# Mutating a minibinder against a tail assembly chaperone

The target was a tail assembly chaperone from Alphaproteobacteria, or possibly one domain of it.

Target sequence: MKFILTDIDRYWWPVVVRVPDPERAGRYLEQELEVFFEPESQDEAIARLEKSETLKTAREQIEHERQQLTDVVKGWRGVEDDDGNPFTFTADNFKRAINKSWFRQALYRAYRESLSGEEARLGN

Starting binder: NPLFQDFQFIAENYLHEIARMARSKSISAAEAEELLRRLLNRAERLYLAALEEEAEESGGSGSASSRDRERFERFRDRLMRKLERKLARMRQ

Computed backbone of the complex, before any changes:
């Protein structure tokens, strides 16, 4: 594939989630969704690390790091409620979703993977 | 333990971002090691302070146990070793 210089700072990316199995304790189901990432620039990532050095409480630190997910995830698709209807991407719904550690873990992993692909595409 | 889990994610994110900065040559290997150590030491202080606050609210002594300190220290050491391995691979 040729290198294509585009004005793209955003993309859909697959996320595999290990969801606790309601039927079997200690077991997981693999589920999939797609999220729309608008990644941080390198300068923004550096600024995030520098900000971390100013925070005074564990609560502030945890919220700062979770804010990264809110900042870089701008949409999702393939998400359903218990009734099988589309579960709309909203700030409130996303915030509820990332309260679940297994969902945050999946998002961080997927985001890191997407950055590796972007670095290769940009000729790092 | 949800508090420790949160700090594990925070610390691993530091490692990933710092390794990426070193790979792109934005910082040197020495700068990367210093930065990660500094961030992990701060994360440790905040984590232990939160544990002490939780223990105090539960009627305890308000002091983090030696086991909690050792648990975080082992985790920090693992992350520092991971960074060193990543940096060594970048020199090839």
């Amino acid at each position: 594939m040729k290198f294509i210089l585009t004005d793209i700072d955003r993309y859909w990316w697959p996320v595999v989630v290990r969801v606790p199995d309601p039927e079997r304790a200690g077991r997981y189901l693999e589920q999939e969704l797609e999220v729309f990432f608008e990644p941080e620039s390198q300068d923004e990532a550096i600024a995030r690390l520098e900000k971390s050095e100013t925070l005074k409480t564990a609560r502030e630190q945890i919220e700062h790091e979770r804010q990264q997910l809110t900042d870089v995830v701008k949409g999702w698709r393939g998400v359903e409620d218990d009734d099988g209807n589309p579960f709309t991407f909203t700030a409130d719904n996303f915030k509820r979703a990332i309260n679940k550690s297994w969902f945050r873990q999946a998002l961080y992993r997927a985001y890191r993977e997407s950055l590796s692909g972007e670095e290769a595409r940009l000729g790092n | 333990n949800p508090l420790f889990q949160d700090f594990q994610f925070i610390a691993e994110n530091y490692l990933h971002e710092i390794a990426r900065m070193a790979r792109s040559k934005s910082i040197s290997a020495a700068e990367a090691e210093e930065l990660l150590r500094r961030l992990l030491n701060r994360a440790e202080r905040l984590y232990l302070a939160a544990l002490e606050e939780e223990a105090e609210e539960s009627g305890g002594s308000g002091s983090a146990s030696s086991r909690d300190r050792e648990r975080f220290e082992r985790f920090r050491d693992r992350l520092m070793r991971k960074l060193e391995r990543k940096l060594a691979r970048m020199r090839q």

None of these binders was made or assayed, and all structures and effects on binding are computed predictions.

## F7Q

Phe7, in the binder's first helix, lay against the target's Ala58, Gln61 and Ile62. Replacing it with glutamine was predicted to diminish binding. Gln7 only grazed Ala58 and Gln61, which suggested that a flexible amide could not cover this partly nonpolar patch as the ring had. The starting design remained the running best.

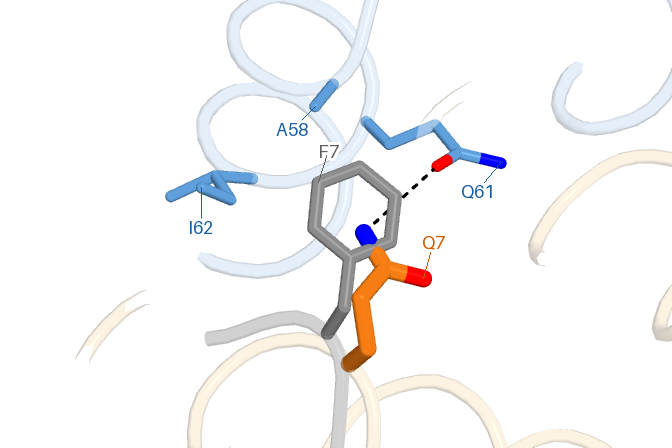
F7Q beside the target's Ala58, Gln61 and Ile62, with the old side chain gray, the new one orange and target residues blue. Only one of the repeated predictions is pictured each time, with dashes for its possible hydrogen bonds; a bond that most other predictions lack is treated as absent in the text.

## L39Y

In the second helix, Leu39 rested on the target's Glu53. The tyrosine variant was expected to be a weaker binder and was dropped. Tyr39 met target Leu49 instead, while the binder's Asn13 lost its hydrogen bonds to target Glu65 and Gln68. The larger ring may have shifted the seating of the neighboring helix.

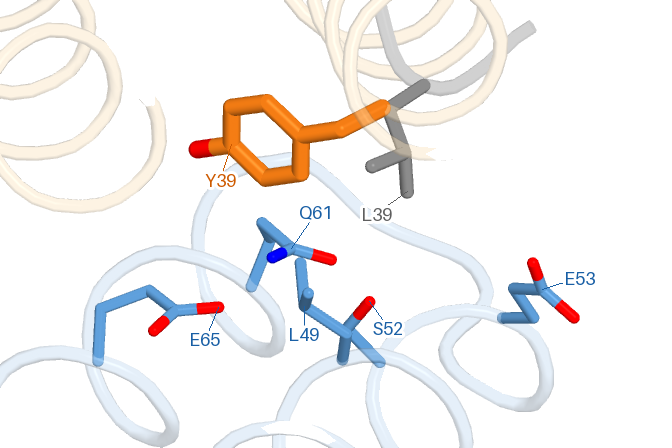
L39Y with target Leu49, Ser52, Glu53, Gln61 and Glu65.

## H16F

The binder's His16 leaned on the target's Arg112. Phenylalanine here was predicted to boost binding, and the variant became the running best. Phe16 kept the arginine contact and also reached target Leu115. A nonpolar ring probably suited a surface formed by a leucine and the long aliphatic stem of an arginine.

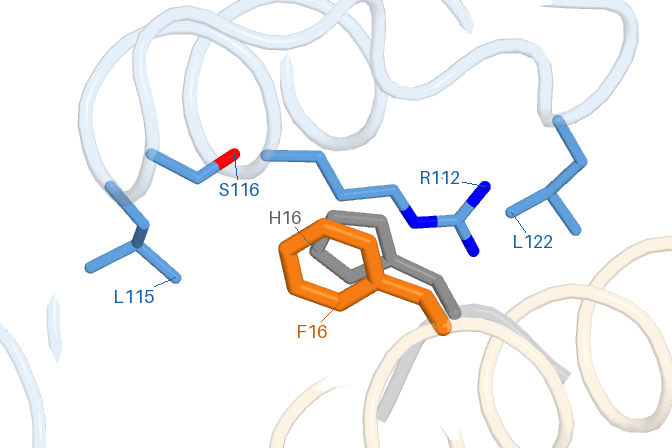
H16F with target Arg112, Leu115, Ser116 and Leu122.

## S24A

Ser24, at the end of the first helix, formed a hydrogen bond with the target's Gln42. Mutation to alanine left predicted binding essentially unchanged, and serine was retained. Ala24 only brushed Gln42, while the binder's Lys82 picked up contacts with target Gly123 and Asn124. Either the lost bond was worth little or these distant gains offset it.

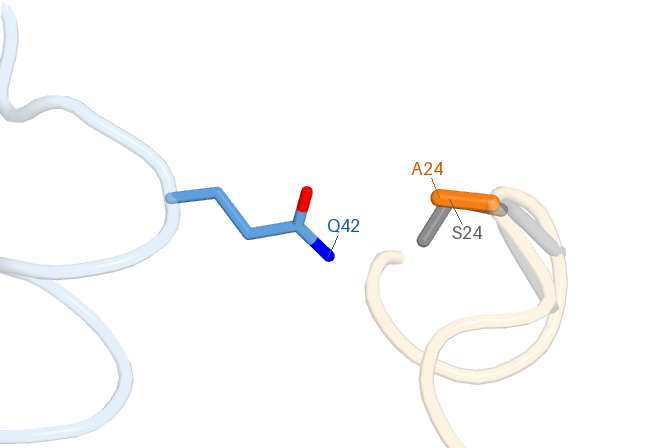
S24A with target Gln42.

## F7Y, N13Y and E17Y

This variant placed tyrosines at Phe7, on the target's Ala58 patch; at Asn13, which touched target Glu65 and bonded to Gln68; and at Glu17, which lay on target Leu49 near the like-charged Glu40. Together the mutations were predicted to diminish binding, and none was kept.

Tyr13 settled among target Tyr108, Tyr111 and Arg112, and Tyr17 met Ala45. Tyr7, however, had no stable contact, and the binder's Asp6 and Ile10 both left target Ile62. Loosening this end of the helix may have outweighed the new packing, though no single mutation could be blamed.

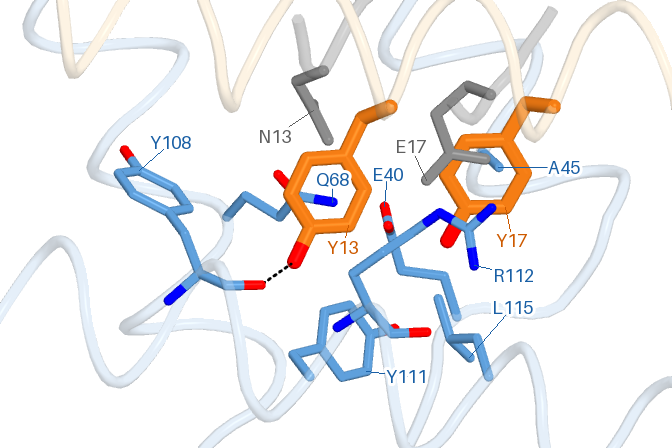
N13Y and E17Y with target residues including Glu40, Ala45, Gln68, Tyr108, Tyr111 and Arg112.

## D6M, I10N and K82F

The binder's Asp6 formed salt bridges with target Arg66 and Arg104 and touched Ile62. Ile10 nestled against target Gln61, Ile62 and Glu65, while Lys82, in the third helix, had no lasting partner. With methionine, asparagine and phenylalanine in their places, the variant was expected to be a much weaker binder and was discarded.

Met6 still touched Ile62 but could not pair with the arginines, and Asn10 retained only Glu65. Phe82 reached target Leu122. Losing charge pairing and nonpolar cover in the same region was a plausible cause, although their shares could not be separated.

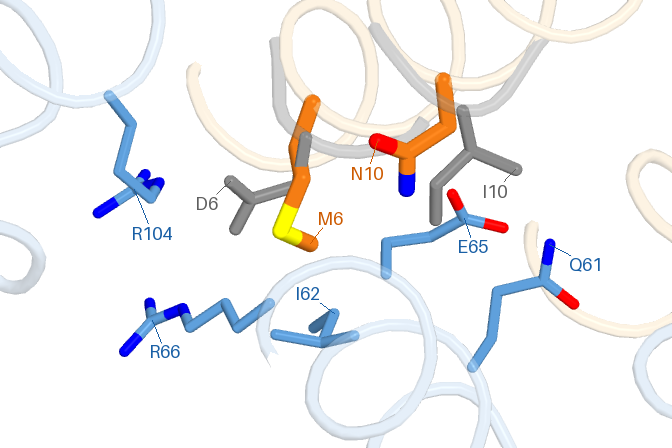
I10N and D6M with target Gln61, Ile62, Glu65, Arg66 and Arg104.

## L15F

Leu15, in the first helix, made no sustained contact with the target. Phenylalanine was predicted to make little difference to binding, so the running best stood. The ring found no partner either, and its extra nonpolar surface apparently went unused.

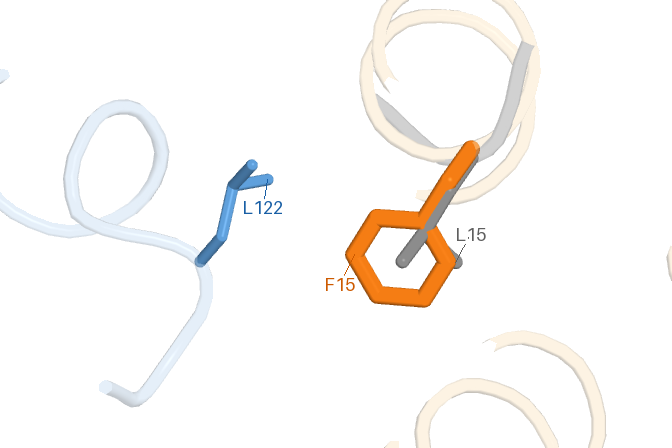
L15F with target Leu122.

## F7K

Lysine was next substituted for the binder's Phe7, which covered target Ala58, Gln61 and Ile62. The prediction was for diminished binding, and phenylalanine stayed. Lys7 touched Ala58 and formed a hydrogen bond with Gln61, but it missed Ile62, and the binder's Tyr14 lost its own bond to Gln61. As with glutamine, a flexible polar side chain seemed a poor substitute for a broad nonpolar face.

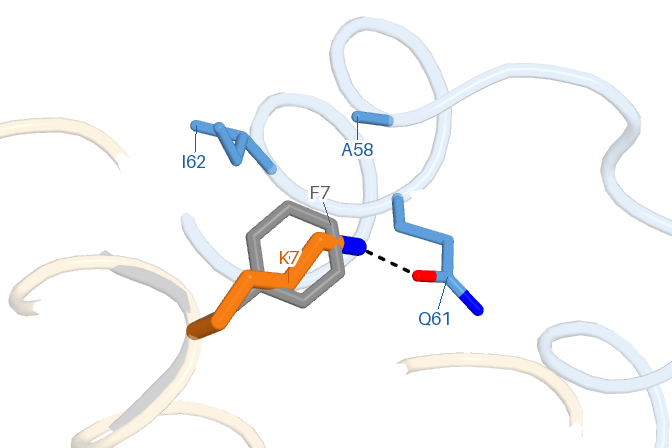
F7K with target Ala58, Gln61 and Ile62.

## E12D, Y14F and L15I

Among these first-helix residues, Glu12 skimmed target Arg112, Tyr14 lay on target Leu49 and Ser52 while bonding to Gln61, and Leu15 was free of the target. The triple variant was expected to bind about as well as the running best and was not adopted.

Asp12 and Ile15 behaved like the residues they replaced. Phe14 preserved the packing without the hydrogen bond, hinting that the ring mattered more than its hydroxyl.

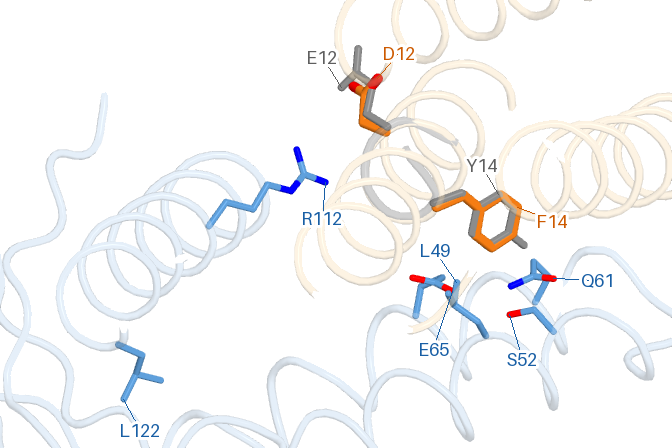
Y14F and E12D with target residues including Leu49, Ser52, Gln61 and Arg112.

## E12P, E17K and K82N

Here the mutations fell on Glu12, at the fringe of target Arg112; on Glu17, beside target Leu49 and Glu40; and on the unengaged Lys82. The combination was predicted to diminish binding sharply and was set aside.

Lys17 gained a salt bridge to Glu40 but also approached the target's positively charged Arg48. Pro12 pressed on Arg112, and Asn82 made no stable contact. Meanwhile the binder's Phe7 slipped off target Ala58 and Ile62. Proline lacks the backbone NH needed for helical hydrogen bonding, so distortion of the first helix was a reasonable, though unproven, explanation.

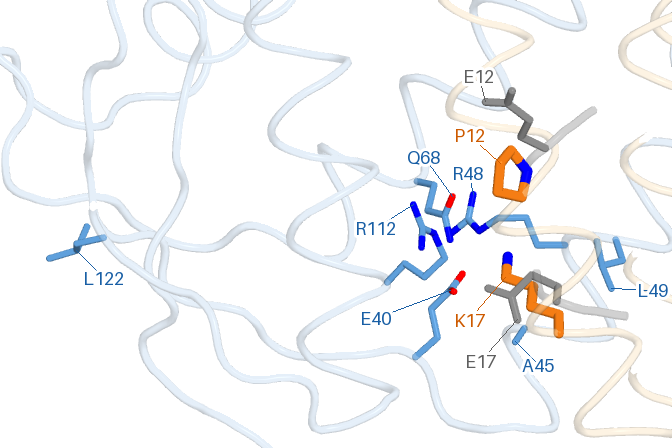
E17K and E12P with target residues including Glu40, Ala45, Arg48, Leu49 and Arg112.

## R42H

Arg42, in the second helix, lay against target Glu53 and donated hydrogen bonds to the backbone of Glu53 and Leu55. Histidine had no appreciable effect on predicted binding, and the running best was unchanged. His42 preserved those interactions and added a bond to the backbone of target Ser52. The site appeared to need a hydrogen bond donor more than a long, charged side chain.

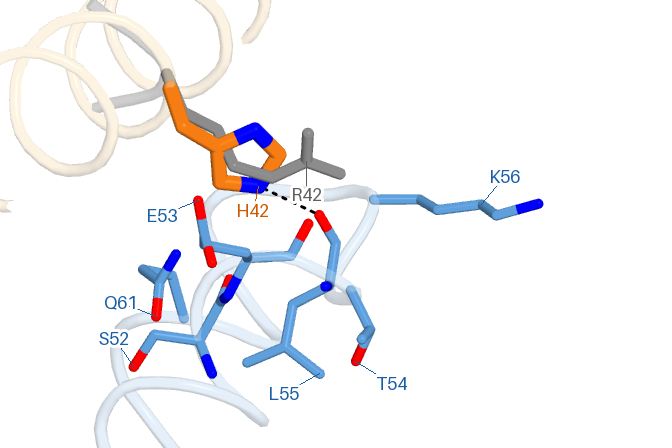
R42H with target residues including Ser52, Glu53 and Leu55.

## D6Q, F16M and S26L

The binder's Asp6 paired with target Arg66 and Arg104, Phe16 covered target Arg112 and Leu115, and the loop residue Ser26 bonded to target Gln42. Changing all three gave what was expected to be a weaker binder, which was not carried forward.

Gln6 kept contact with target Ile62 but lost the salt bridges. Met16 had the same partners as phenylalanine, and Leu26 touched Gln42 without bonding to it. The missing negative charge was the likeliest cause, as D6M had also suggested, but neither mutation was examined alone.

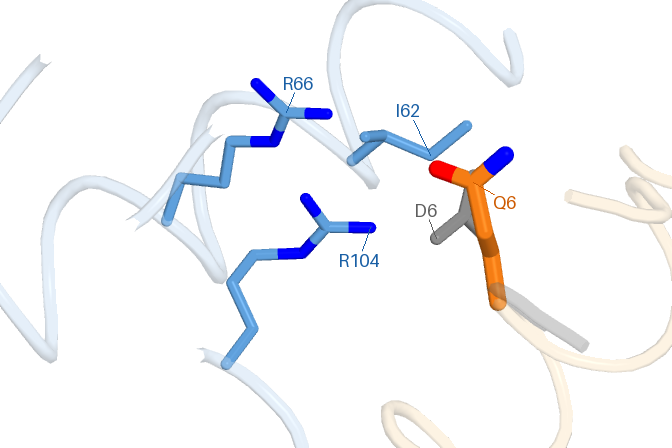
D6Q with target Ile62, Arg66 and Arg104.

## D6E

This mutation lengthened the binder's Asp6, the partner of target Ile62, Arg66 and Arg104, by one methylene group. Binding was predicted to hold steady, and aspartate remained. Glu6 reproduced the packing and the salt bridges, supporting the idea that charge counted for more here than exact length.

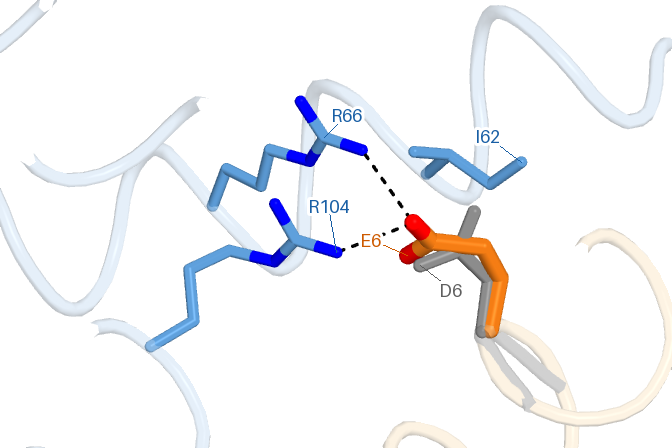
D6E with target Ile62, Arg66 and Arg104.

## S26K

Ser26, in the loop after the first helix, formed a hydrogen bond with target Gln42. The lysine variant was expected to be neither a stronger nor a weaker binder and was passed over. Lys26 exchanged that bond for a salt bridge with the target's Asp43, seemingly an even trade at the rim of the interface.

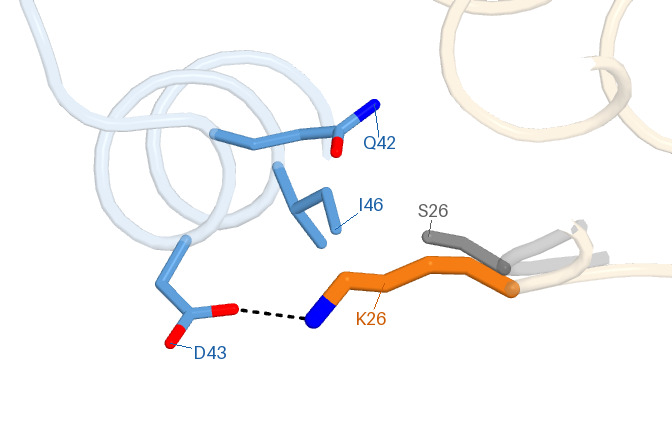
S26K with target Gln42, Asp43 and Ile46.

## F9T, R42H and A43D

The binder's Phe9 rested on target Gln105 and Tyr108, Arg42 held the target backbone at Glu53 and Leu55, and Ala43 had no regular contact. Together, threonine, histidine and aspartate at these positions were predicted to boost binding, making this variant the running best.

Thr9 formed a hydrogen bond with Gln105 while still touching Tyr108. His42 again added the backbone of target Ser52, and the binder's new Asp43 lay against target Gln61 and bonded to it. Elsewhere, the binder's Asn13 exchanged target Gln68 for Arg112, and Phe7 lost Ile62. Because R42H alone had been neutral, the gain probably involved the new polar contacts of Thr9 or Asp43, or the mutations acting jointly.

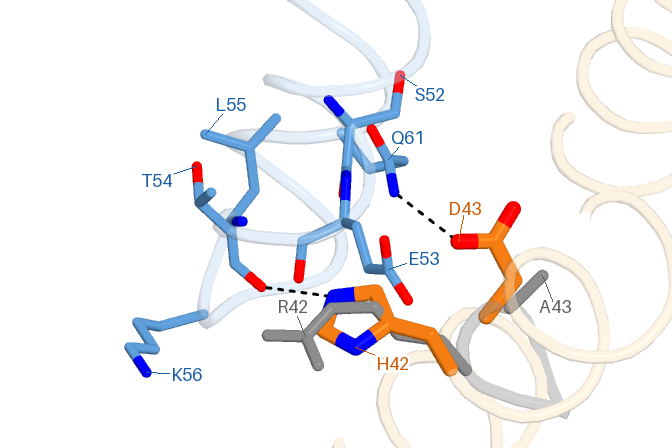
R42H and A43D with target residues including Ser52, Glu53, Leu55 and Gln61.

## K82I

Lys82, in the third helix, still had no persistent contact with the target. Isoleucine was predicted to leave binding much as it was and was not kept. Ile82 reached target Leu122, as Phe82 had, but a contact so near the target's chain end may have offered little to hold on to.

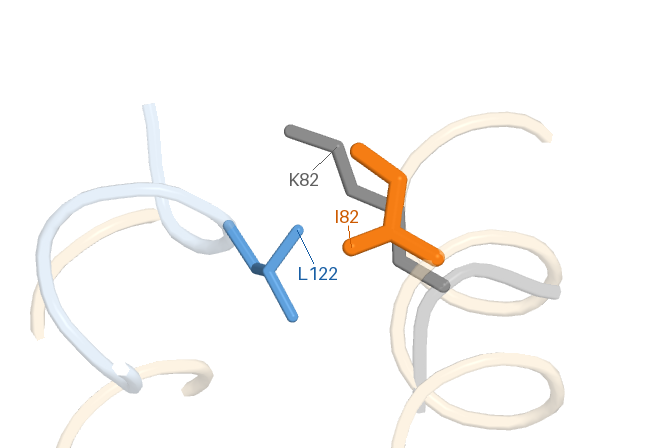
K82I with target Leu122.

## What the target favored

The best design overall carried F9T, H16F, R42H and A43D. It was expected to be a stronger binder than the starting design, and its interface was modelled with confidence.

Final binder: NPLFQDFQTIAENYLFEIARMARSKSISAAEAEELLRRLLNHDERLYLAALEEEAEESGGSGSASSRDRERFERFRDRLMRKLERKLARMRQ

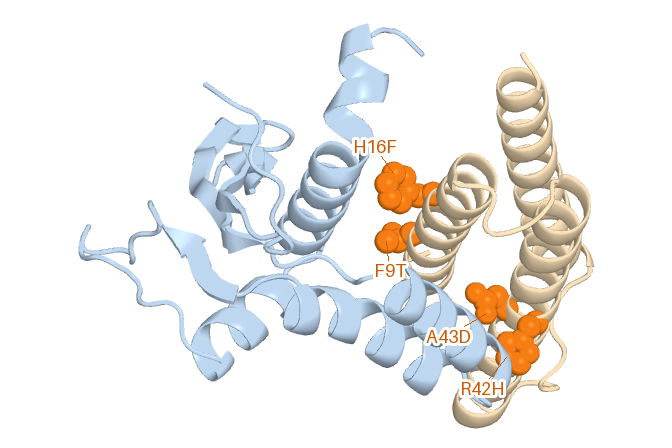
The whole final complex, with the target pale blue, the binder pale orange and side chains that differ from the start shown as orange spheres.

The binder's first helix carried most of the interface. The predictions favored an acidic residue at position 6, facing target Arg66 and Arg104, and phenylalanine at 7, over target Ala58 and Gln61. They also favored phenylalanine at 16, against target Arg112 and Leu115. With evidence only from combined mutations, they supported a nonpolar residue at 10 beside target Ile62, an aromatic ring at 14 on target Leu49, and threonine at 9 bonding to target Gln105.

On the second helix, the predictions favored leucine over tyrosine at 39 and accepted either arginine or histidine at 42 as a donor to the target backbone. Aspartate at 43, bonding to target Gln61, belonged to the favored combination. Binder positions 15, 24, 26 and 82 tolerated single mutations without predicted benefit.

The predictions argued against flexible polar residues at 7 and, less directly, against removing the charge at 6, making 10 polar, or placing proline within the first helix. New contacts elsewhere generally did not compensate when the binder's hold around target Ala58, Ile62 and Arg66 was weakened in these ways.